User: The target is the sulfur-oxidizing protein SoxY from Alphaproteobacteria: MSNPRLRRRALLTLLALPWPAAAAGLQEAIRDAVGEGAFTEAGITLALPATAENGGQVPLTVQVESPQTEALHVTAIHIFATRNPTPGVASFRLTPLLARAEVQTRIRLAEHQQVIAIAVMSDGTRRRAVAEARVSTGGCLA

The starting binder is a nanobody: QVQLQESGGGLVQPGGSLRLSCAASGTTFRLLLMGWYRQAPGKERELVASIDFDDETKYAESVEGRFTISRDNVKNTLYLQMNSLKPEDTAMYYCRDELIWSWGQGTQVTVSS

This is the structural model for those sequences.
């Protein structure tokens, strides 16, 4: 493993990580999507059923408190799952032209796990919500 | 903003025990991916213990068998139980939320005769 152009990722792969591979994958997915920095939990909600009968189609809603103006609006919402094979589940770009800063969708969840929603605001701030989801039948994942 | 507050540090004799706590203020979210770090005078900050969202833990070799990381998501509090303390464990101890890279303010642990 001597390719210097891939050294940071290859070095992280080659070194003993402080985390299991799944946790390290989640950290990288969040960093790639929104970068490092401060978060707040205020002004965002993540709703999904406590138990989903079909892990292949779990409904969820993310709502963000936002005026949706050019000065302050949601630019993106990212959804992550802590125990899916690919932690990044969905991403949405939003504009101030949307009347509501809200996403309703269905996602695949492989098993009982935590779901993380992160909203990026036009002023660069980030908001995080976390919810637990139980799945009666696991989602079929690639 | 999420703020982390450590407590439980102090002066203790070699062989003694301390339990550190890290509370996240203003919180409706769970502590998912957390670490305890320490920094001794003149040294770099080092990871001593970690816990992930599945309660899987890792420890630095220097503390394995003596320190135990745990979490209470009802109280939204992270713990570090430190047993068989040695003078080498003297440091400022910090907790960190590894998903948002947020640090606590630190609590001093001093192990001295």
């Amino acid at each position: 493993m001597s390719n210097p152009r891939l050294r940071r990722r290859a070095l992280l792969t080659l070194l003993a990580l402080p985390w299991p591979a799944a946790a390290a994958g989640l950290q990288e997915a969040i960093r790639d999507a929104v970068g490092e920095g401060a978060f707040t939990e205020a002004g965002i909600t993540l709703a999904l059923p406590a138990t989903a009968e079909n892990g292949g189609q779990v409904p969820l809603t993310v709502q963000v408190e936002s005026p949706q103006t050019e000065a302050l609006h949601v630019t993106a919402i990212h959804i992550f799952a802590t125990r899916n094979p690919t932690p990044g589940v969905a991403s949405f770009r939003l504009t101030p032209l949307l009347a509501r800063a809200e996403v309703q969708t269905r996602i695949r969840l492989a098993e009982h796990q935590q779901v993380i929603a992160i909203a990026v605001m036009s002023d660069g701030t980030r908001r995080r919500a976390v919810a637990e989801a139980r799945v009666s039948t696991g989602g079929c994942l690639a | 903003q999420v703020q982390l507050q450590e407590s439980g540090g102090g002066l203790v004799q070699p062989g003694g025990s301390l339990r550190l706590s890290c509370a996240a203020s203003g919180t409706t979210f769970r502590l998912l991916l957390m670490g305890w770090y320490r920094q001794a005078p003149g040294k770099e900050r080092e990871l001593v213990a970690s816990i992930d969202f599945d309660d899987e833990t890792k420890y630095a070799e220097s503390v394995e068998g003596r320190f135990t990381i745990s979490r209470d998501n009802v109280k939204n509090t992270l713990y570090l139980q430190m047993n068989s303390l040695k003078p080498e464990d003297t440091a400022m101890y910090y907790c960190r939320d590894e998903l948002i890279w947020s640090w606590g303010q630190g609590t001093q642990v001093t192990v001295s005769s």

Where do they meet?

Advisor: The site spans a target loop around P18 and W19, a helical stretch from A22 to R31, and a loop from G35 to E41. Beside these lie T82, R83 and strand residues including Q114, I116, R128 and V130. Numbering is sequential along each chain, with no antibody scheme. Structures and outcomes are computed, not measured: each binding change reflects how a structure prediction model judges that variant's interface.

User: The first step makes F29Y, K58Y and W101F in the binder. What happens?

Advisor: F29 in CDR1 grazes target V130, K58 in CDR2 lies against target P18 and W19, and W101 in CDR3 meets target I30, R31, E36 and F39. The variant ranks higher and becomes the best design so far. Y29 now rests on target E41, Y58 on P18, and F101 on Q27, R31 and E36, while binder E98 gains a hydrogen bond to Q27. The smaller ring at 101 may sit better against the helix, but no edit can take sole credit.

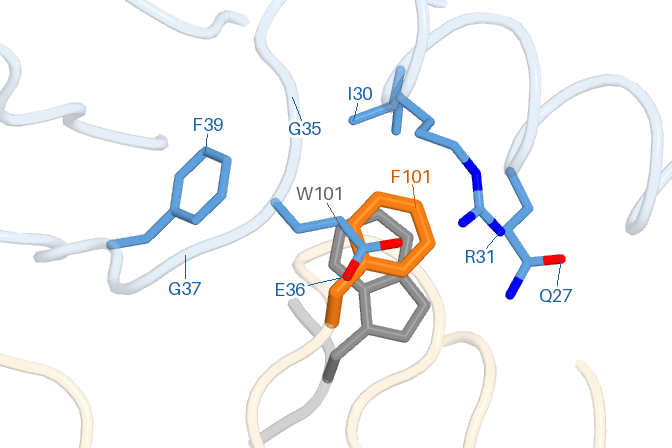
W101F near target Q27, R31 and E36, with the old side chain gray, the new one orange and target residues blue. Here and below, any dashes link polar atoms that lie close in one sampled model; the text goes by what most predictions agree on, which may be fewer bonds.

User: What about T28I, Y29F and Y58K?

Advisor: Binder T28 brushes target E41, Y29 leans on it, and Y58 covers target P18. Predicted affinity decreases sharply, so the edits are dropped. No reliable pose emerges, leaving no contacts to explain the loss.

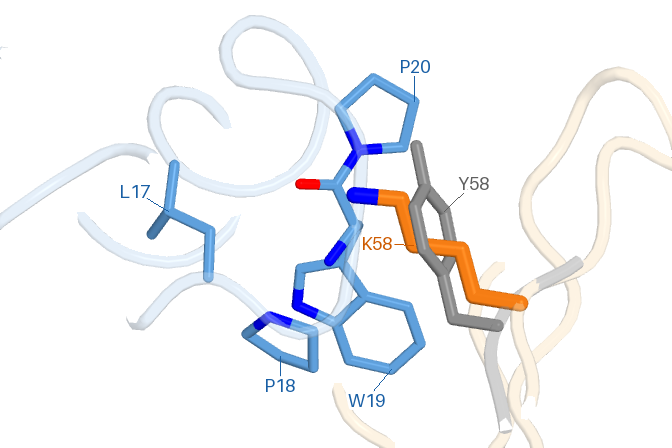
Y58K beside target P18 and W19.

User: And L33I, E98L and F101Y?

Advisor: Binder L33 touches target W19 and A23, E98 touches W19 and hydrogen-bonds to Q27, and F101 meets Q27, R31 and E36. This variant ranks far lower and is discarded. The model cannot place it confidently. Leucine cannot form glutamate's side-chain hydrogen bond, which may contribute, though the other edits could matter as much.

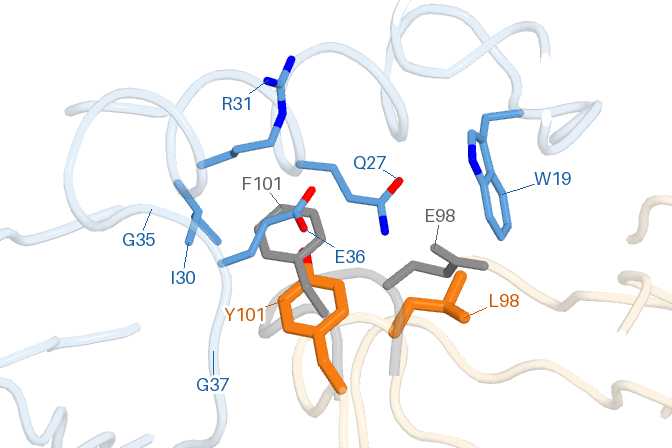
F101Y and E98L near target W19, Q27 and R31.

User: What does T28I do alone?

Advisor: T28 has only a glancing contact with target E41. The variant is a poorer predicted binder, so threonine stays. I28 is just as peripheral, while binder L32 loses target I116 and L99 loses Q27. A small polar residue may suit the spot beside a carboxylate better, but the local contacts explain little.

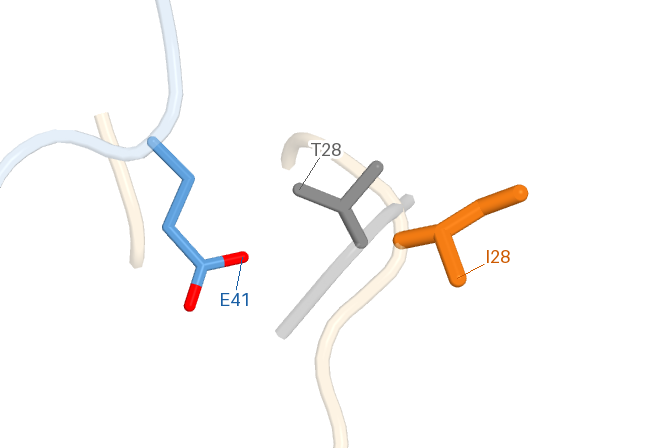
T28I next to target E41.

User: Suppose T28A comes with D54E.

Advisor: T28 skims target E41, and D54 in CDR2 forms a salt bridge with target R83. The pair ranks lower and is not kept. A28 still skims E41, while E54 touches R83 without the salt bridge. Glutamate's extra carbon may misplace the charge, although the loss of the hydroxyl at 28 could also count.

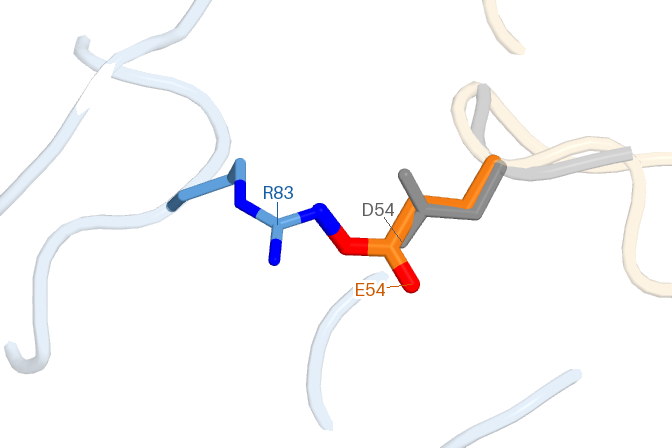
D54E beside target R83.

User: How does L99I fare?

Advisor: L99 in CDR3 nestles against L26, Q27 and I30 of the target helix. Predicted affinity decreases, and leucine stays. I99 keeps L26 and reaches I116 but leaves Q27 and I30, and binder D97 loses its salt bridge with target R128. Isoleucine branches closer to the backbone, which probably fits this surface less well.

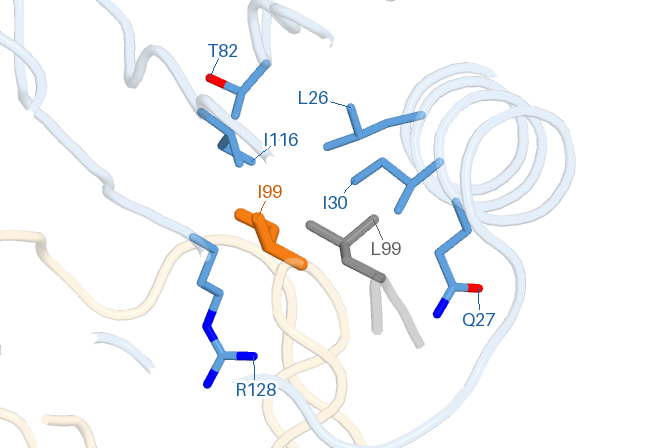
L99I among target L26, Q27, I30 and I116.

User: Next come Y29L, D52Y and F101Y.

Advisor: Binder Y29 contacts target E41, D52 contacts P20, and F101 contacts Q27, R31 and E36. The combination ranks lower and is set aside. The pose shifts, and L29 has no stable partner. Y52 touches target W19 and R83 and hydrogen-bonds to T82, while Y101 adds a hydrogen bond to the Q27 backbone. These gains apparently fail to offset contacts lost elsewhere, including binder L47 against target P18.

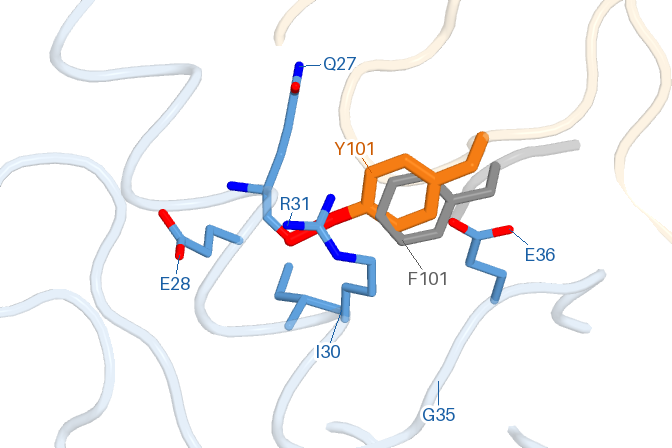
F101Y near target Q27, R31 and E36.

User: What about Y29F with Y58E?

Advisor: The binder's tyrosines rest on target E41 and P18, respectively. The result is a poorer predicted binder, so both remain. F29 touches E41 and R128, but E58 only grazes P18 and P20, and binder L99 loses target Q27 and I30. Aromatic rings stack well on proline, so losing the ring at 58 is a plausible, unisolated cause.

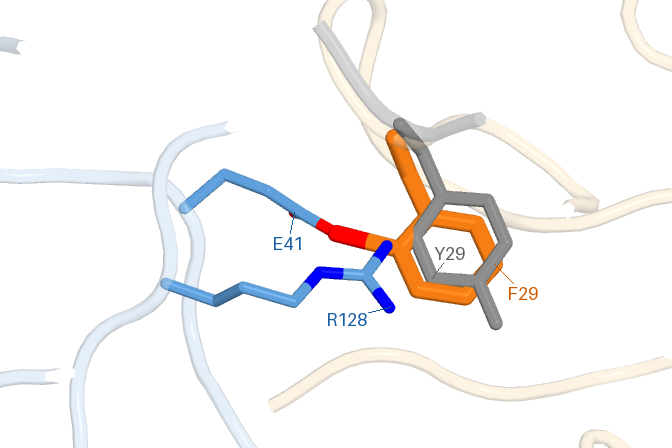
Y29F beside target E41 and R128.

User: And F53W with I100Q?

Advisor: F53 in CDR2 sits against target A23, L26 and T82, and I100 in CDR3 against F39 and R128. Predicted affinity increases, making this the best design so far. W53 keeps the old contacts and adds target A22. Q100 touches target A38 and F39 and hydrogen-bonds to the backbone at G37 and F39. A broader ring may cover the nonpolar patch better, and an amide suits exposed backbone, but this step cannot separate the two.

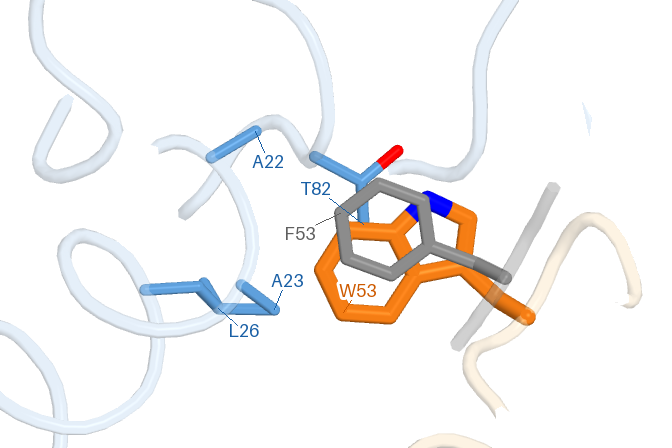
F53W against target A22, A23, L26 and T82.

User: From there, what do L33Y and F101Y do?

Advisor: Binder L33 touches target A23, and F101 still meets Q27, R31 and E36. The variant ranks much lower and is dropped. Its placement is uncertain. Tyrosine may be too bulky at 33, though every variant with Y101 has also ranked lower, always alongside other edits.

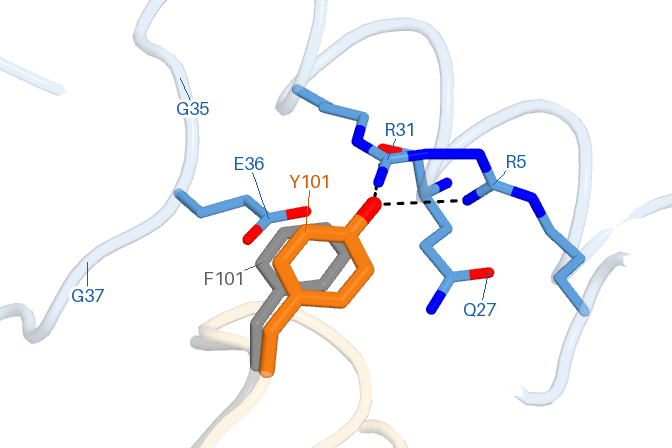
F101Y near target Q27, R31 and E36.

User: What about Y29D and F101P?

Advisor: Y29 lies on target E41, and F101 on Q27, R31 and E36. This is a much poorer predicted binder, and neither edit survives. With no dependable pose, reasons are guesses: aspartate could repel E41, and proline removes an aromatic face while constraining the CDR3 backbone.

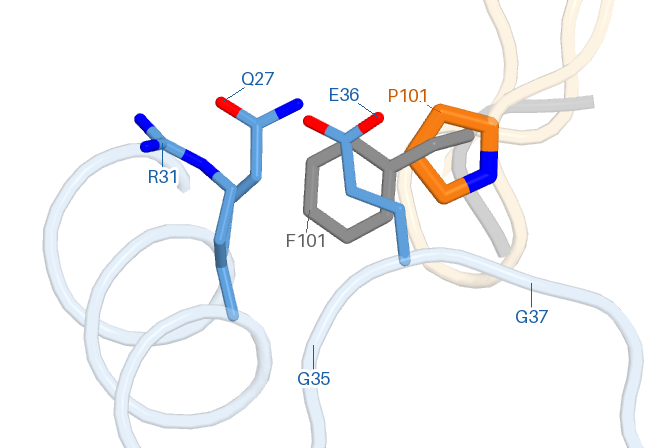
F101P near target Q27, R31 and E36, with the variant laid onto the earlier design's pose.

User: And Y29P, L32V and F101L?

Advisor: Y29 and F101 have those same partners, and L32 in CDR1 touches target I116. Predicted affinity decreases steeply, so the best design so far stands. Again the model finds no convincing arrangement. All the replacements are smaller and may leave too little surface to pack.

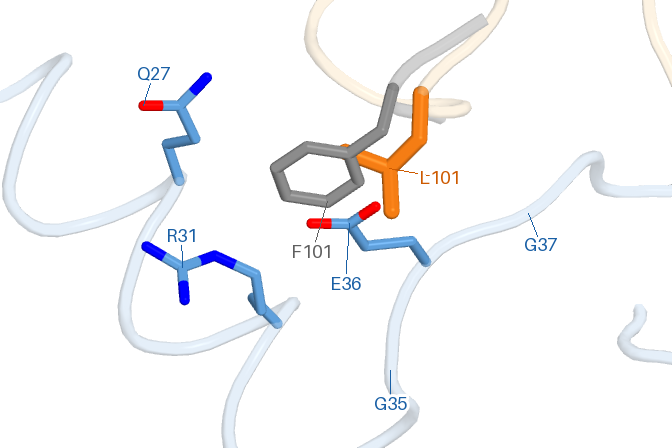
F101L near target Q27, R31 and E36, with the variant overlaid on the earlier design's pose.

User: How about Y29N, L32Q and Q100E?

Advisor: Binder Y29 touches target E41, L32 touches I116, and Q100 lies along G37 to F39, bonding to their backbone. The variant ranks lower and is not carried forward. N29 hydrogen-bonds to E41 and Q32 to target Q114, but the I116 contact goes. E100 trades the backbone bonds for a salt bridge with target R128, close to the like-charged E41. Repulsion and lost nonpolar packing may outweigh the new bonds.

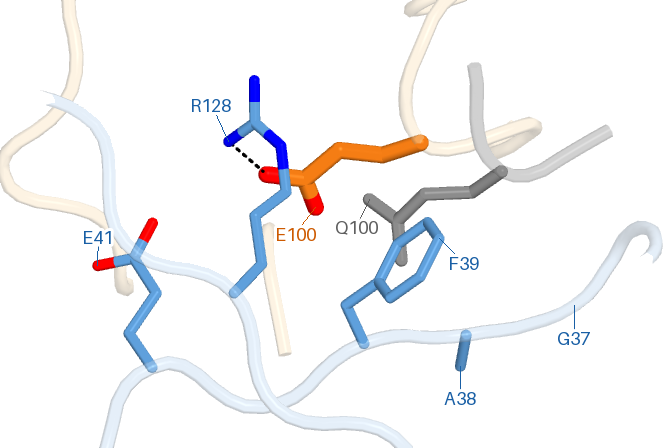
Q100E among target F39, E41 and R128.

User: What does R30K do?

Advisor: R30 in CDR1 makes backbone hydrogen bonds with target E41 and R128 and also hydrogen-bonds to Q114. The variant ranks far higher and becomes the best design so far. K30 has no persistent target contact, but binder T27 and T28 now hydrogen-bond to E41, while Q100 gives up its bonds to the target backbone. The benefit looks indirect: replacing arginine may let CDR1 settle better against E41.

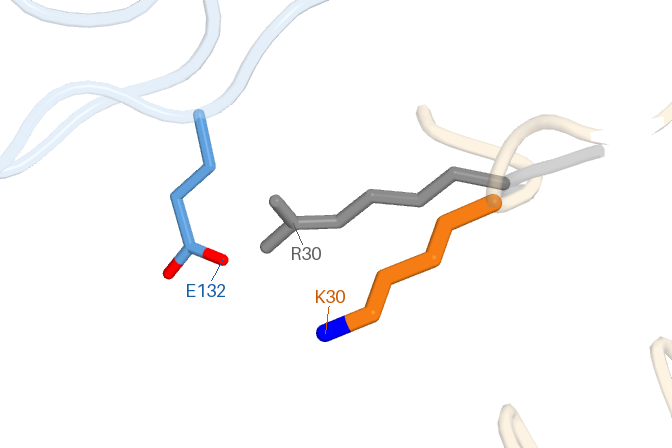
R30K near target E132, with the old binder laid onto the new pose.

User: What if W53F is made now?

Advisor: Binder W53 covers target A22, A23, L26 and T82. Predicted affinity decreases greatly, so tryptophan stays. F53 keeps all but A22, while binder L32 loses target Q114 and F101 loses I30. This single edit suggests that the larger ring helps seat the whole interface and contributed to the earlier gain with I100Q.

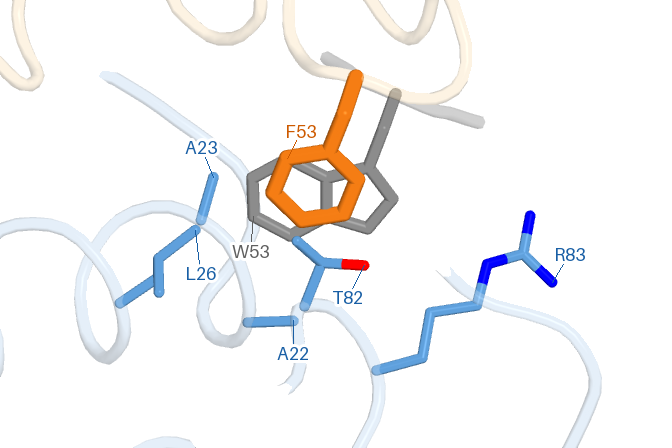
W53F against target A22, A23, L26 and T82.

User: And L32I?

Advisor: Binder L32 rests on target Q114 and I116. The variant is a far poorer predicted binder and is discarded. I32 keeps I116 but swaps Q114 for V130, and binder F101 loses target I30. Leucine's shape probably fits the strands better, though these modest changes hardly explain so large a drop.

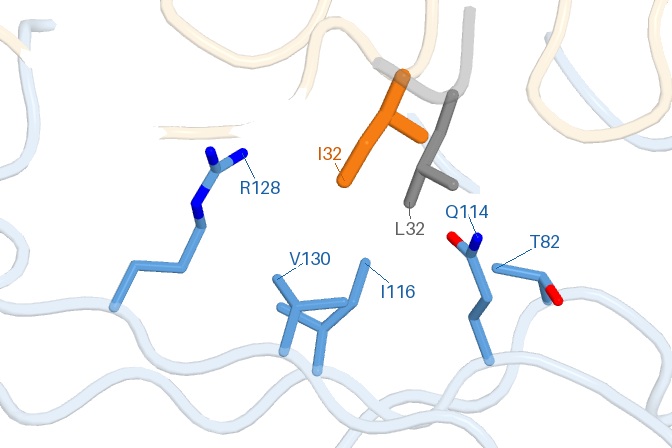
L32I among target Q114, I116 and V130.

User: What about T28R, L32I and L99I together?

Advisor: Binder T28 now hydrogen-bonds to target E41, L32 touches Q114 and I116, and L99 touches L26, Q27 and I30. The variant ranks far lower, and none is kept. The pose moves, and R28 merely touches E41, with no salt bridge, while binder T27 and Y29 lose that residue. I32 exchanges Q114 for V130, and I99 loses Q27. Disturbing the bonds around E41 may add to the cost of the isoleucines.

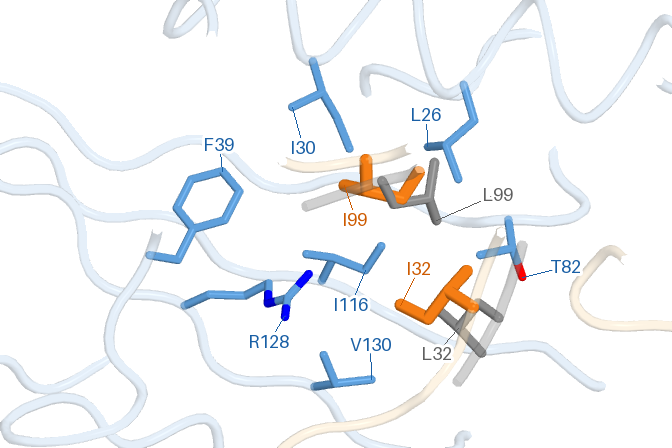
L99I and L32I near target L26, I30, I116 and V130.

User: And just L32I with L99I?

Advisor: The binder's leucines again start on target Q114 and I116, and on L26, Q27 and I30. Predicted affinity decreases sharply, so both stay. I32 again moves from Q114 to V130, and I99 loses Q27. Binder Q100 regains backbone bonds at target G37 and F39, apparently without compensating. Each edit ranks lower alone, and pairing them offers no rescue.

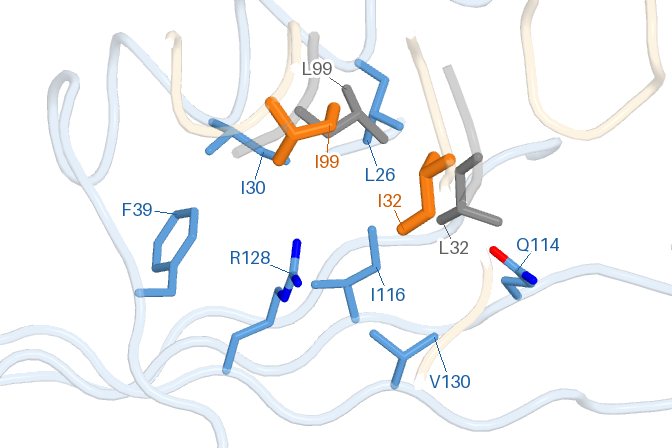
L99I and L32I near target L26, I30, Q114 and I116.

User: Which design is best overall, and what does this target want?

Advisor: The best carries F29Y, R30K, F53W, K58Y, I100Q and W101F. It ranks far higher than the start, with a confidently predicted interface: QVQLQESGGGLVQPGGSLRLSCAASGTTYKLLLMGWYRQAPGKERELVASIDWDDETYYAESVEGRFTISRDNVKNTLYLQMNSLKPEDTAMYYCRDELQFSWGQGTQVTVSS

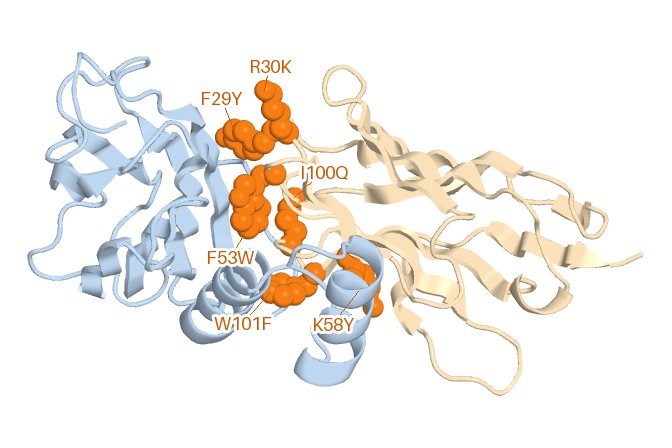
The final complex, with the target pale blue, the binder pale orange and side chains that differ from the start as orange spheres.

The predictions favor closely fitted nonpolar side chains: tryptophan at binder 53 over target A22, A23, L26 and T82, leucine at 32 on Q114 and I116, and leucine at 99 along the helix. They also favor lysine over arginine at binder 30, and threonine at 28, which joins T27 in bonding to target E41.

Other preferences rest on combined edits and are less certain. These are binder Y29 on target E41, L33 on W19 and A23, Y58 on P18, Q100 on F39 and R128, and F101 against the helix, with D54 pairing with R83 and E98 bonding to Q27.

The predictions argue against isoleucine at binder 28, 32 or 99, a smaller ring at 53 and, more tentatively, acidic side chains near target E41. Added hydrogen bonds do not reliably make up for lost packing here.